Interviewer: The target is a polymerase nucleotidyl transferase domain-containing protein from Chloroflexota, possibly just one domain of it: MATSNPSRVKIKIPKKELIALCRRYQVQKLALFGSVLGNNFSADSDVDVLVSFLPNARIGLLTFSRLQRELAELFHRPVDLVPMDGLKPLIRDSVLADIEEIYAA

The starting minibinder has 88 residues: SRLRRFLERFLRVFRERVRRGEAITAGEAARYRRGADRISYRVLRHFVYDAIDLLANDIRKVPVDEALAMGDTIQRFAERQGYDDDDQ

The predicted pose of the binder on its target:
């Protein structure tokens, strides 16, 4: 079947582990964007990840940094974790036009 | 820009104190909080408050590598904002 979206994602997504991690950190949505979805992804590339948290989650700096590191461990490469409300308005629409959602609560 | 210079100075102090395990004083923390009040991006502002709290109250309770990662997170968020609301 030629229509599967997993083929453009350049990393392996361990689904059960990802779901458990996202639940522990009160993640609402995780999505991949950037080079991990394109042809220019290399061994040295960071994985760009968009995140939103459940409305009542109170995620501080330490917890955010821990999630980023645990995702990096899960994906076996550095992760650049970006909150969806941290995208500048000028680039928000262009980034959101080409994402691959990998988790939704 | 004034925000860029504030964050560069703060992060330099943050990393130095984290590496030494050396807390800042309550007076120093109050000064950094007043500087951080000028940050318009809410998430970044509150992350800087969290880093100030670490330096003032919790320096020995967080492993050094995790604390340094907190500083790296602040730097990355500041760079993404481009320090736009200052002198740009």
């Amino acid at each position: 079947m030629a229509t599967s979206n997993p083929s453009r994602v350049k990393i392996k997504i361990p689904k059960k582990e990802l779901i458990a991690l996202c639940r522990r950190y009160q993640v609402q949505k995780l999505a991949l964007f950037g080079s991990v979805l394109g042809n220019n992804f290399s061994a040295d590339s960071d994985v760009d990840v968009l995140v939103s948290f459940l409305p009542n989650a109170r995620i501080g700096l330490l917890t955010f940094s821990r999630l980023q590191r645990e995702l990096a461990e899960l994906f076996h490469r550095p992760v650049d974790l970006v909150p969806m409300d941290g995208l500048k308005p000028l680039i928000r629409d262009s980034v959101l036009a080409d994402i691959e959602e990998i988790y939704a609560a | 820009s004034r925000l860029r210079r504030f964050l560069e100075r703060f992060l330099r102090v943050f990393r130095e104190r984290v590496r030494r395990g050396e807390a800042i004083t309550a007076g120093e923390a109050a000064r950094y909080r007043r500087g951080a009040d000028r940050i318009s991006y809410r998430v970044l502002r509150h992350f800087v408050y969290d880093a100030i709290d670490l330096l003032a109250n919790d320096i020995r309770k967080v492993p050094v590598d995790e604390a340094l990662a907190m500083g790296d997170t602040i730097q990355r968020f500041a760079e993404r904002q481009g320090y736009d609301d200052d002198d740009q």

Where do they meet?

Designer: Mainly the binder's third and fourth helices cover a hydrophobic patch formed by the target's Leu61, Leu62, Phe64 and Pro83, bordered by its charged Arg66, Arg69, Asp80 and Lys88. All structures and binding outcomes here are computed, and none is measured.

Interviewer: The first design changes the binder's Asp50 to Asn, Asp65 to Glu and Asp84 to Ser. Asp50 hydrogen-bonds to the target's Leu61 backbone, while the others form salt bridges with its Arg69 and Lys88. What happens?

Designer: Predicted affinity is lower. Asn50 keeps the hydrogen bond, but both salt bridges go. That may be the cost, though the three effects cannot be separated.

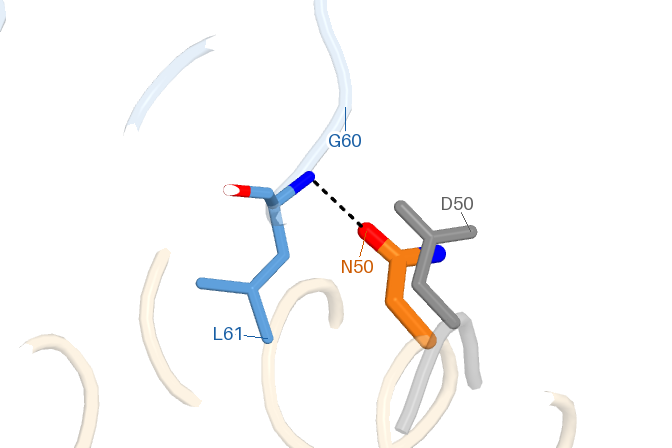
Asp50 to Asn beside the target's Gly60 and Leu61, with the old side chain gray, the new one orange and target residues blue. Each close-up shows one of several predicted models, with close polar atoms joined by dashes; the description keeps to bonds found in a majority of the models.

Interviewer: In the third helix, Phe47 rests against the target's Gly60, Leu61 and Phe64. What about Phe47 to Lys?

Designer: That gives far lower predicted affinity. Of those target residues, lysine keeps only Leu61, and its charge probably sits poorly on so nonpolar a surface.

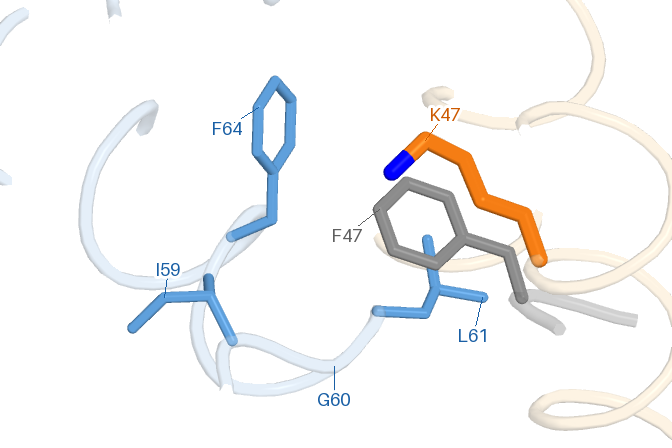
Phe47 to Lys, with the target's Gly60, Leu61 and Phe64.

Interviewer: And Asp50 to Thr alone, where aspartate bonds to the target's Leu61 backbone?

Designer: Predicted affinity is much lower. Threonine still touches that leucine but loses the hydrogen bond, which suggests the bond is an anchor. The binder's Gln81 also loses its bond to the target's Gly86.

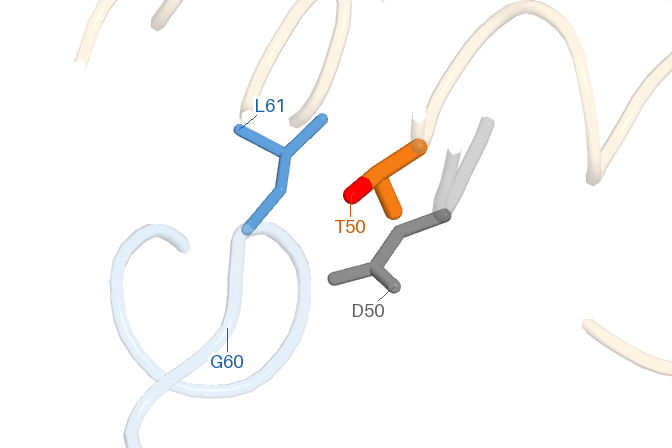
Asp50 to Thr, near the target's Gly60 and Leu61.

Interviewer: Glu66, in the fourth helix, lies against the target's Arg66 and pairs with its charge. How does Glu66 to Gly fare?

Designer: It comes out far lower in predicted affinity. That salt bridge disappears, as does the one from the binder's Asp65 to the target's Arg69. Glycine may also loosen the helix.

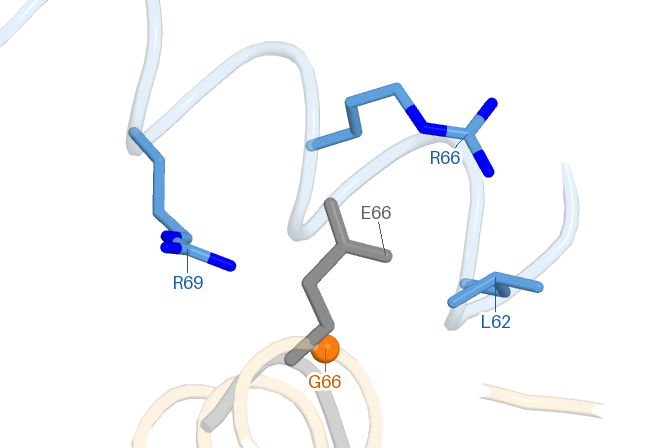
Glu66 to Gly, with the target's Leu62, Arg66 and Arg69.

Interviewer: Further along that helix, Gln81 hydrogen-bonds to the target's Gly86 backbone and, through its own backbone, to the target's Lys88. What does Gln81 to Tyr do?

Designer: Predicted affinity is higher, and this becomes the working design. Tyrosine gives up the first bond, keeps the second and leans on the lysine. A more hydrophobic side chain may suit this edge of the site.

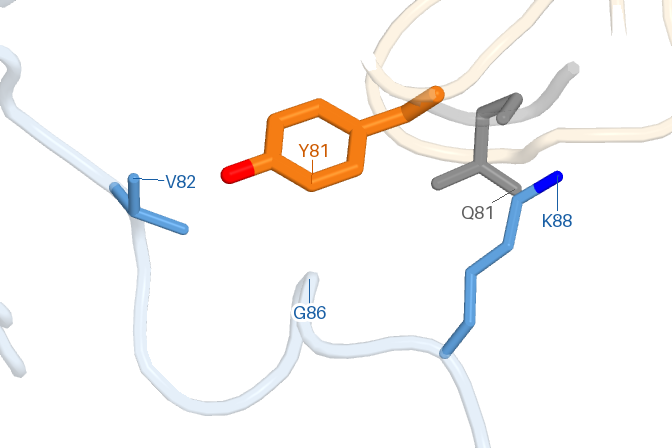
Gln81 to Tyr, beside the target's Val82, Gly86 and Lys88.

Interviewer: One turn back, Phe77 contacts the target's Phe64 and Pro83. What about Phe77 to Tyr?

Designer: Predicted affinity ends up far lower. Tyrosine gains a hydrogen bond to the target's Gly86 backbone but leaves its Phe64, and the binder's Arg76 loses polar contacts. Accommodating the hydroxyl may pull the ring out of place.

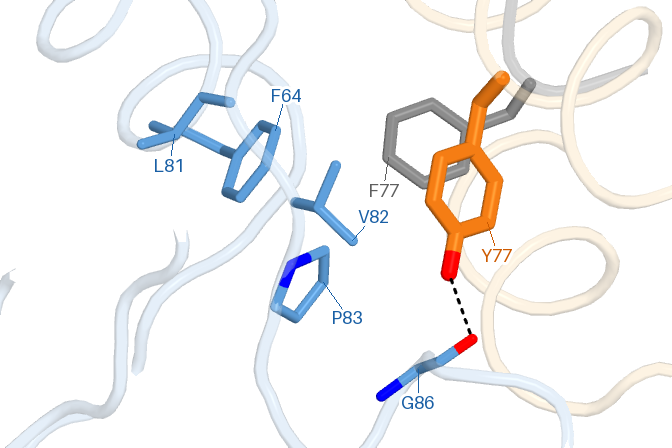
Phe77 to Tyr, with the target's Phe64, Pro83 and Gly86.

Interviewer: Phe47 now touches the target's Leu61 and Phe64. What follows from Phe47 to Ala?

Designer: Lower predicted affinity. Alanine reaches the leucine but seems too short for the phenylalanine, and the binder's Arg76 lets go of the target's Gln68 and Asp80.

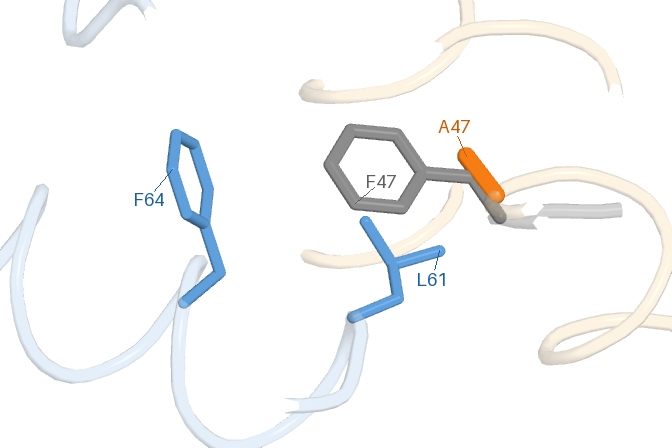
Phe47 to Ala, facing the target's Leu61 and Phe64.

Interviewer: Take Asp50 to Ser, Arg80 to Tyr and Tyr81 to Val together. On the target, the aspartate bonds to Leu61, the arginine pairs with Asp48 and Asp80, and the tyrosine contacts Lys88.

Designer: This design's predicted affinity is far lower. Ser50 loses the hydrogen bond, and Tyr80 trades the salt bridges for packing against the target's Phe33, Val82 and Leu87. Val81 keeps the lysine contacts. Either polar loss could contribute.

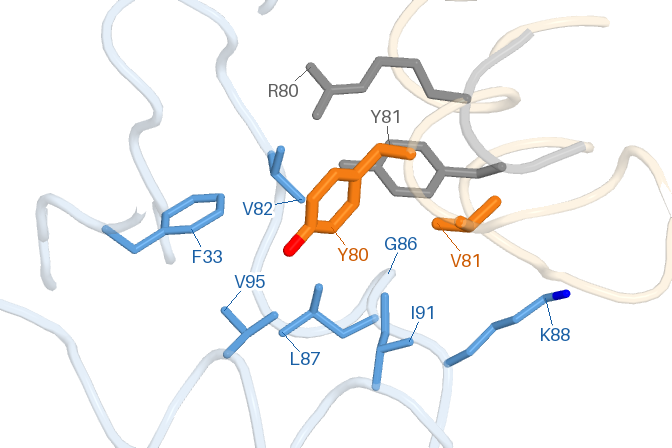
Arg80 to Tyr and Tyr81 to Val, with the target's Phe33, Val82, Leu87 and Lys88.

Interviewer: Tyr41, in a binder loop, touches the target's Gly86 and Lys88 and bonds to that glycine's backbone. What about Tyr41 to Asp?

Designer: Predicted affinity is about the same, so tyrosine stays. Aspartate forms a salt bridge with the lysine, perhaps offsetting the lost contacts.

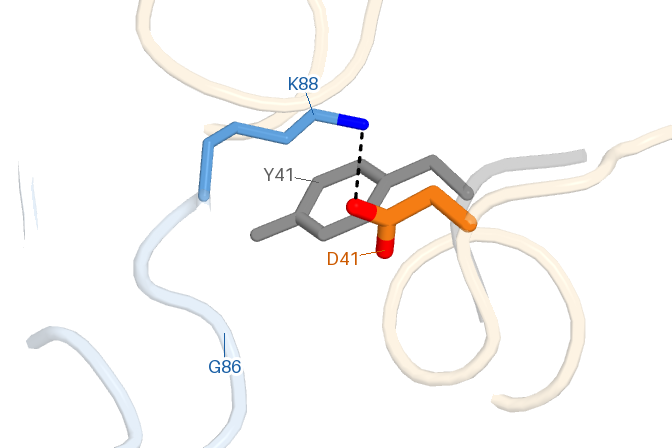
Tyr41 to Asp, near the target's Gly86 and Lys88.

Interviewer: Ile74, in the fourth helix, sits against the target's Leu61. How does Ile74 to Arg do?

Designer: Predicted affinity is much lower. The binder cannot be placed reliably, so there are no new contacts to interpret. A long, charged side chain plausibly does not fit against that leucine.

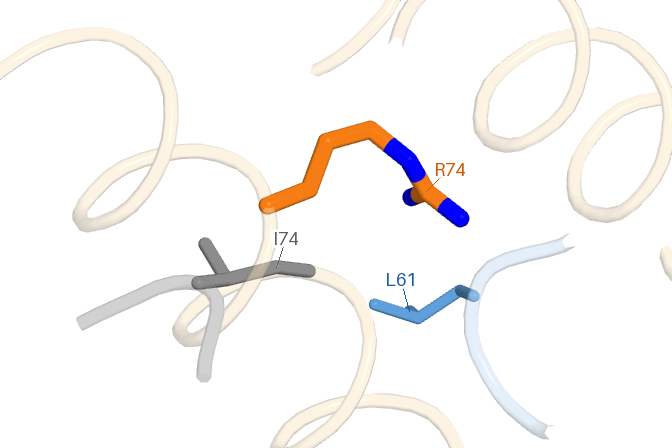
Ile74 to Arg, with the target's Leu61.

Interviewer: And Phe47 to Trp, at the ring touching the target's Leu61 and Phe64?

Designer: Here predicted affinity is higher, and Trp47 joins Tyr81 in the working design. Tryptophan keeps both contacts and also reaches the target's Pro83, so the larger ring probably covers the patch more fully.

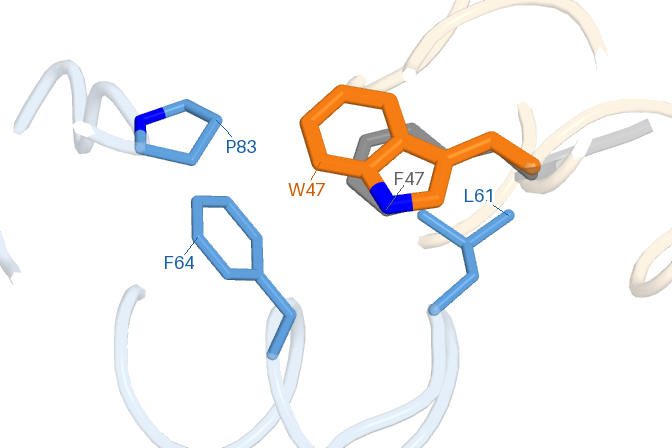
Phe47 to Trp, with the target's Leu61, Phe64 and Pro83.

Interviewer: Leu7, in the first helix, has no lasting contact with the target. What about Leu7 to Ile?

Designer: Predicted affinity hardly moves, and the working design is unchanged. Isoleucine is chemically similar and does not engage the target either.

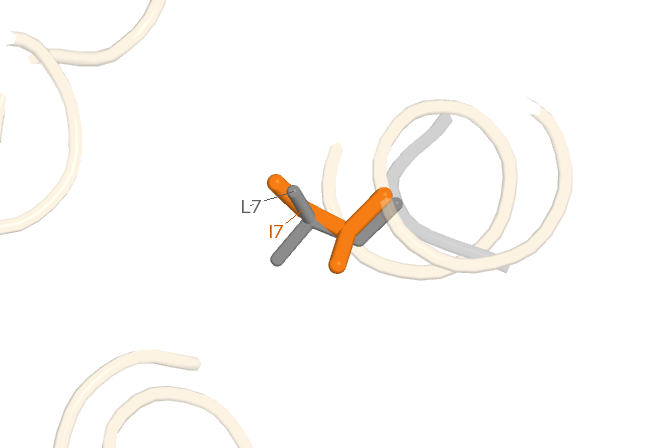
Leu7 to Ile, with no target residue near enough to draw.

Interviewer: Trp47 spans the target's Leu61, Phe64 and Pro83. What happens with Trp47 to Arg?

Designer: The result is far lower predicted affinity, although arginine touches the same residues. As with lysine, the likely problem is charge against a hydrophobic surface. Reaching the patch does not seem to be enough.

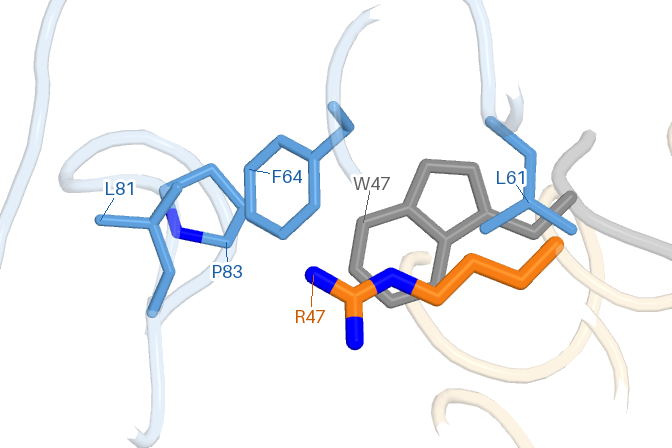
Trp47 to Arg, beside the target's Leu61, Phe64 and Pro83.

Interviewer: In the working design, Tyr81 now lies against the target's Val82, Leu87 and Ile91. And Tyr81 to Ile?

Designer: There is little change in predicted affinity, and tyrosine is kept. Isoleucine makes no persistent target contact, while the binder's Arg80 picks up the target's Val82. The contacts do not readily explain this tolerance.

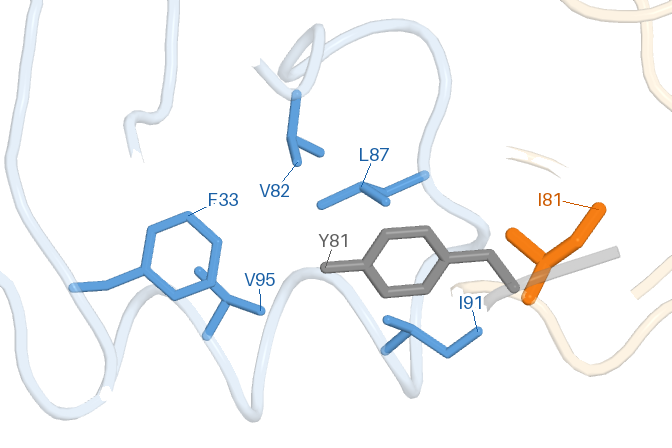
Tyr81 to Ile, with the target's Val82, Leu87 and Ile91.

Interviewer: Glu16, in the first helix, has no stable partner on the target. What does Glu16 to Arg do?

Designer: It leaves predicted affinity about level and is not adopted. Arginine finds no partner either, so the charge reversal is probably too distant to matter.

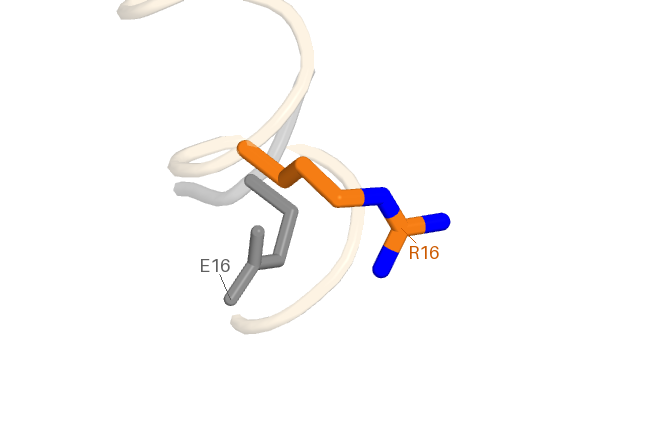
Glu16 to Arg, with no target residue within drawing range.

Interviewer: Consider Leu7 to Ile, Ala51 to Leu and Thr73 to Ile. Only Thr73 engages the target, touching its Leu61 and Phe64 and hydrogen-bonding to its Ser65 and Gln68.

Designer: Predicted affinity is higher, and all three substitutions enter the working design. Leu51 reaches the target's Leu61 from the third helix, while Ile73, in the fourth, packs against threonine's former partners without the hydrogen bonds. Since Ile7 alone was neutral, added hydrophobic packing at 51, 73 or both is the likely cause.

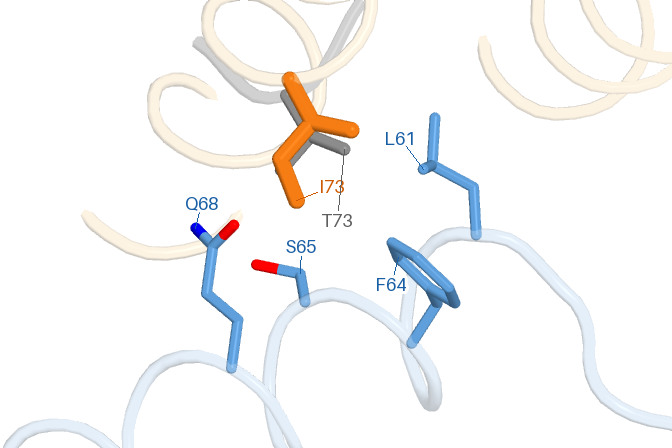
Thr73 to Ile, with the target's Leu61, Phe64, Ser65 and Gln68.

Interviewer: What about Tyr41 to Asp, Ala69 to Ser and Tyr81 to Trp? On the target, the first old residue bonds to the Gly86 and Lys88 backbones, the second grazes Ser65, and the third touches Val82, Leu87 and Ile91.

Designer: Predicted affinity is roughly unchanged, so none is kept. Trp81 extends to the target's Phe33 and Val95, while Asp41 loses the hydrogen bonds and Ser69 holds no contact. Gains and losses may cancel.

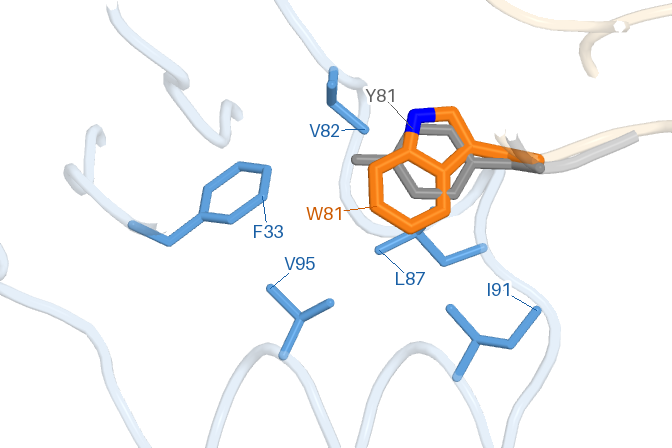
Tyr81 to Trp, among the target's Phe33, Val82, Leu87, Ile91 and Val95.

Interviewer: And Tyr41 to Asn, Leu51 to Ala and Tyr81 to Arg? The tyrosines start with those same contacts, and Leu51 touches the target's Leu61.

Designer: Together they give lower predicted affinity. Asn41 and Ala51 lose touch with the target, and Arg81 leaves the hydrophobic cluster for the target's Gly86 backbone and Lys88. Reduced nonpolar packing is a plausible reason, but no single substitution can be blamed.

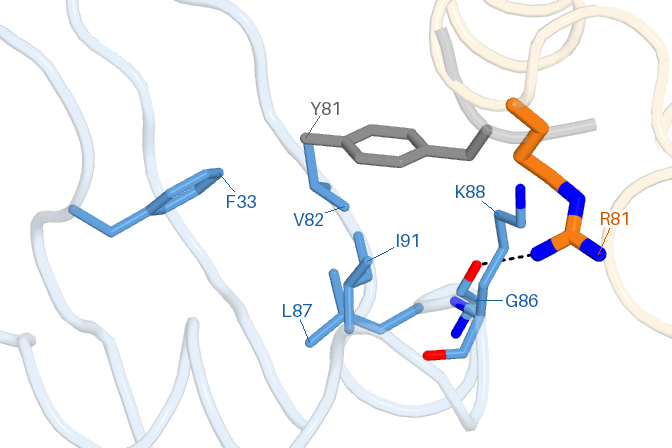
Tyr81 to Arg, with the target's Val82, Gly86, Leu87 and Lys88.

Interviewer: Met70, in the fourth helix, lies across the target's Leu61 and Leu62. How does Met70 to Ile fare?

Designer: Its predicted affinity is lower. Isoleucine touches both leucines, but the binder's Ile73 loses the target's Leu61. The branched side chain may fit its neighbours less well than flexible methionine.

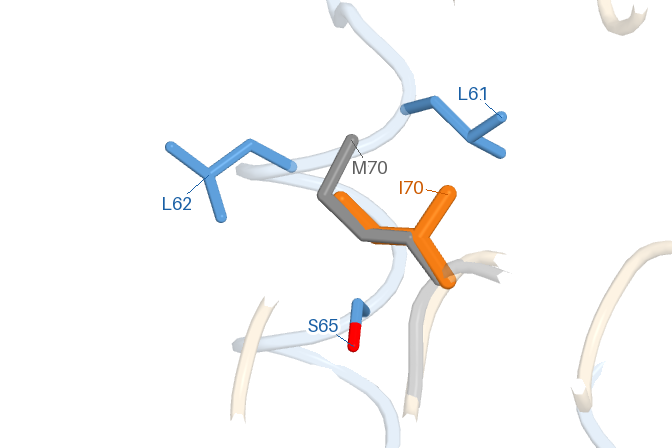
Met70 to Ile, near the target's Leu61, Leu62 and Ser65.

Interviewer: Which design is best overall?

Designer: The one carrying Leu7 to Ile, Phe47 to Trp, Ala51 to Leu, Thr73 to Ile and Gln81 to Tyr. Its predicted affinity is far higher than the starting design's, and its interface is modelled with confidence. The sequence is: SRLRRFIERFLRVFRERVRRGEAITAGEAARYRRGADRISYRVLRHWVYDLIDLLANDIRKVPVDEALAMGDIIQRFAERYGYDDDDQ

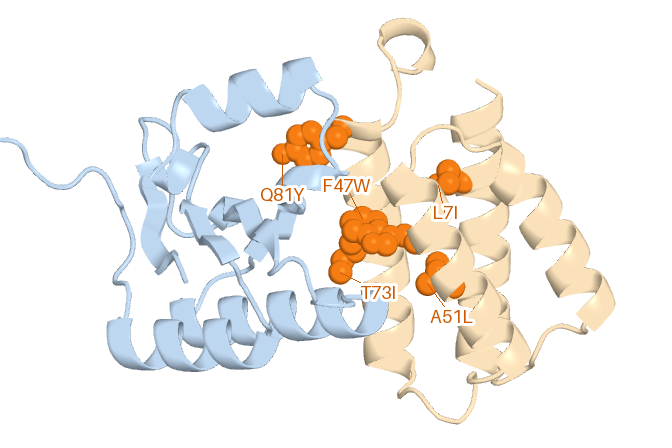
The final complex, with the target pale blue, the binder pale orange and side chains that differ from the start as orange spheres.

Interviewer: What does this target want from a binder?

Designer: The predictions favor hydrophobic cover over the target's Leu61, Phe64 and Pro83. On the binder, that means a large aromatic at 47, preferably tryptophan, with Met70, Ile74 and Phe77. Leu51 and Ile73 are supported as a pair.

Around that core, they favor Asp50 bonding to the target's Leu61 backbone and Glu66 pairing with the target's Arg66. Keeping Arg80 opposite the target's aspartates also looks useful, though it is never changed alone. At binder position 81, tyrosine beats glutamine and isoleucine does about as well as tyrosine, while 41 accepts tyrosine or aspartate.

They disfavor positive charge at 47 or 74, alanine at 47, threonine at 50 and glycine at 66. Even conservative substitutions in the core, such as a hydroxyl at 77 or branching at 70, lower predicted affinity.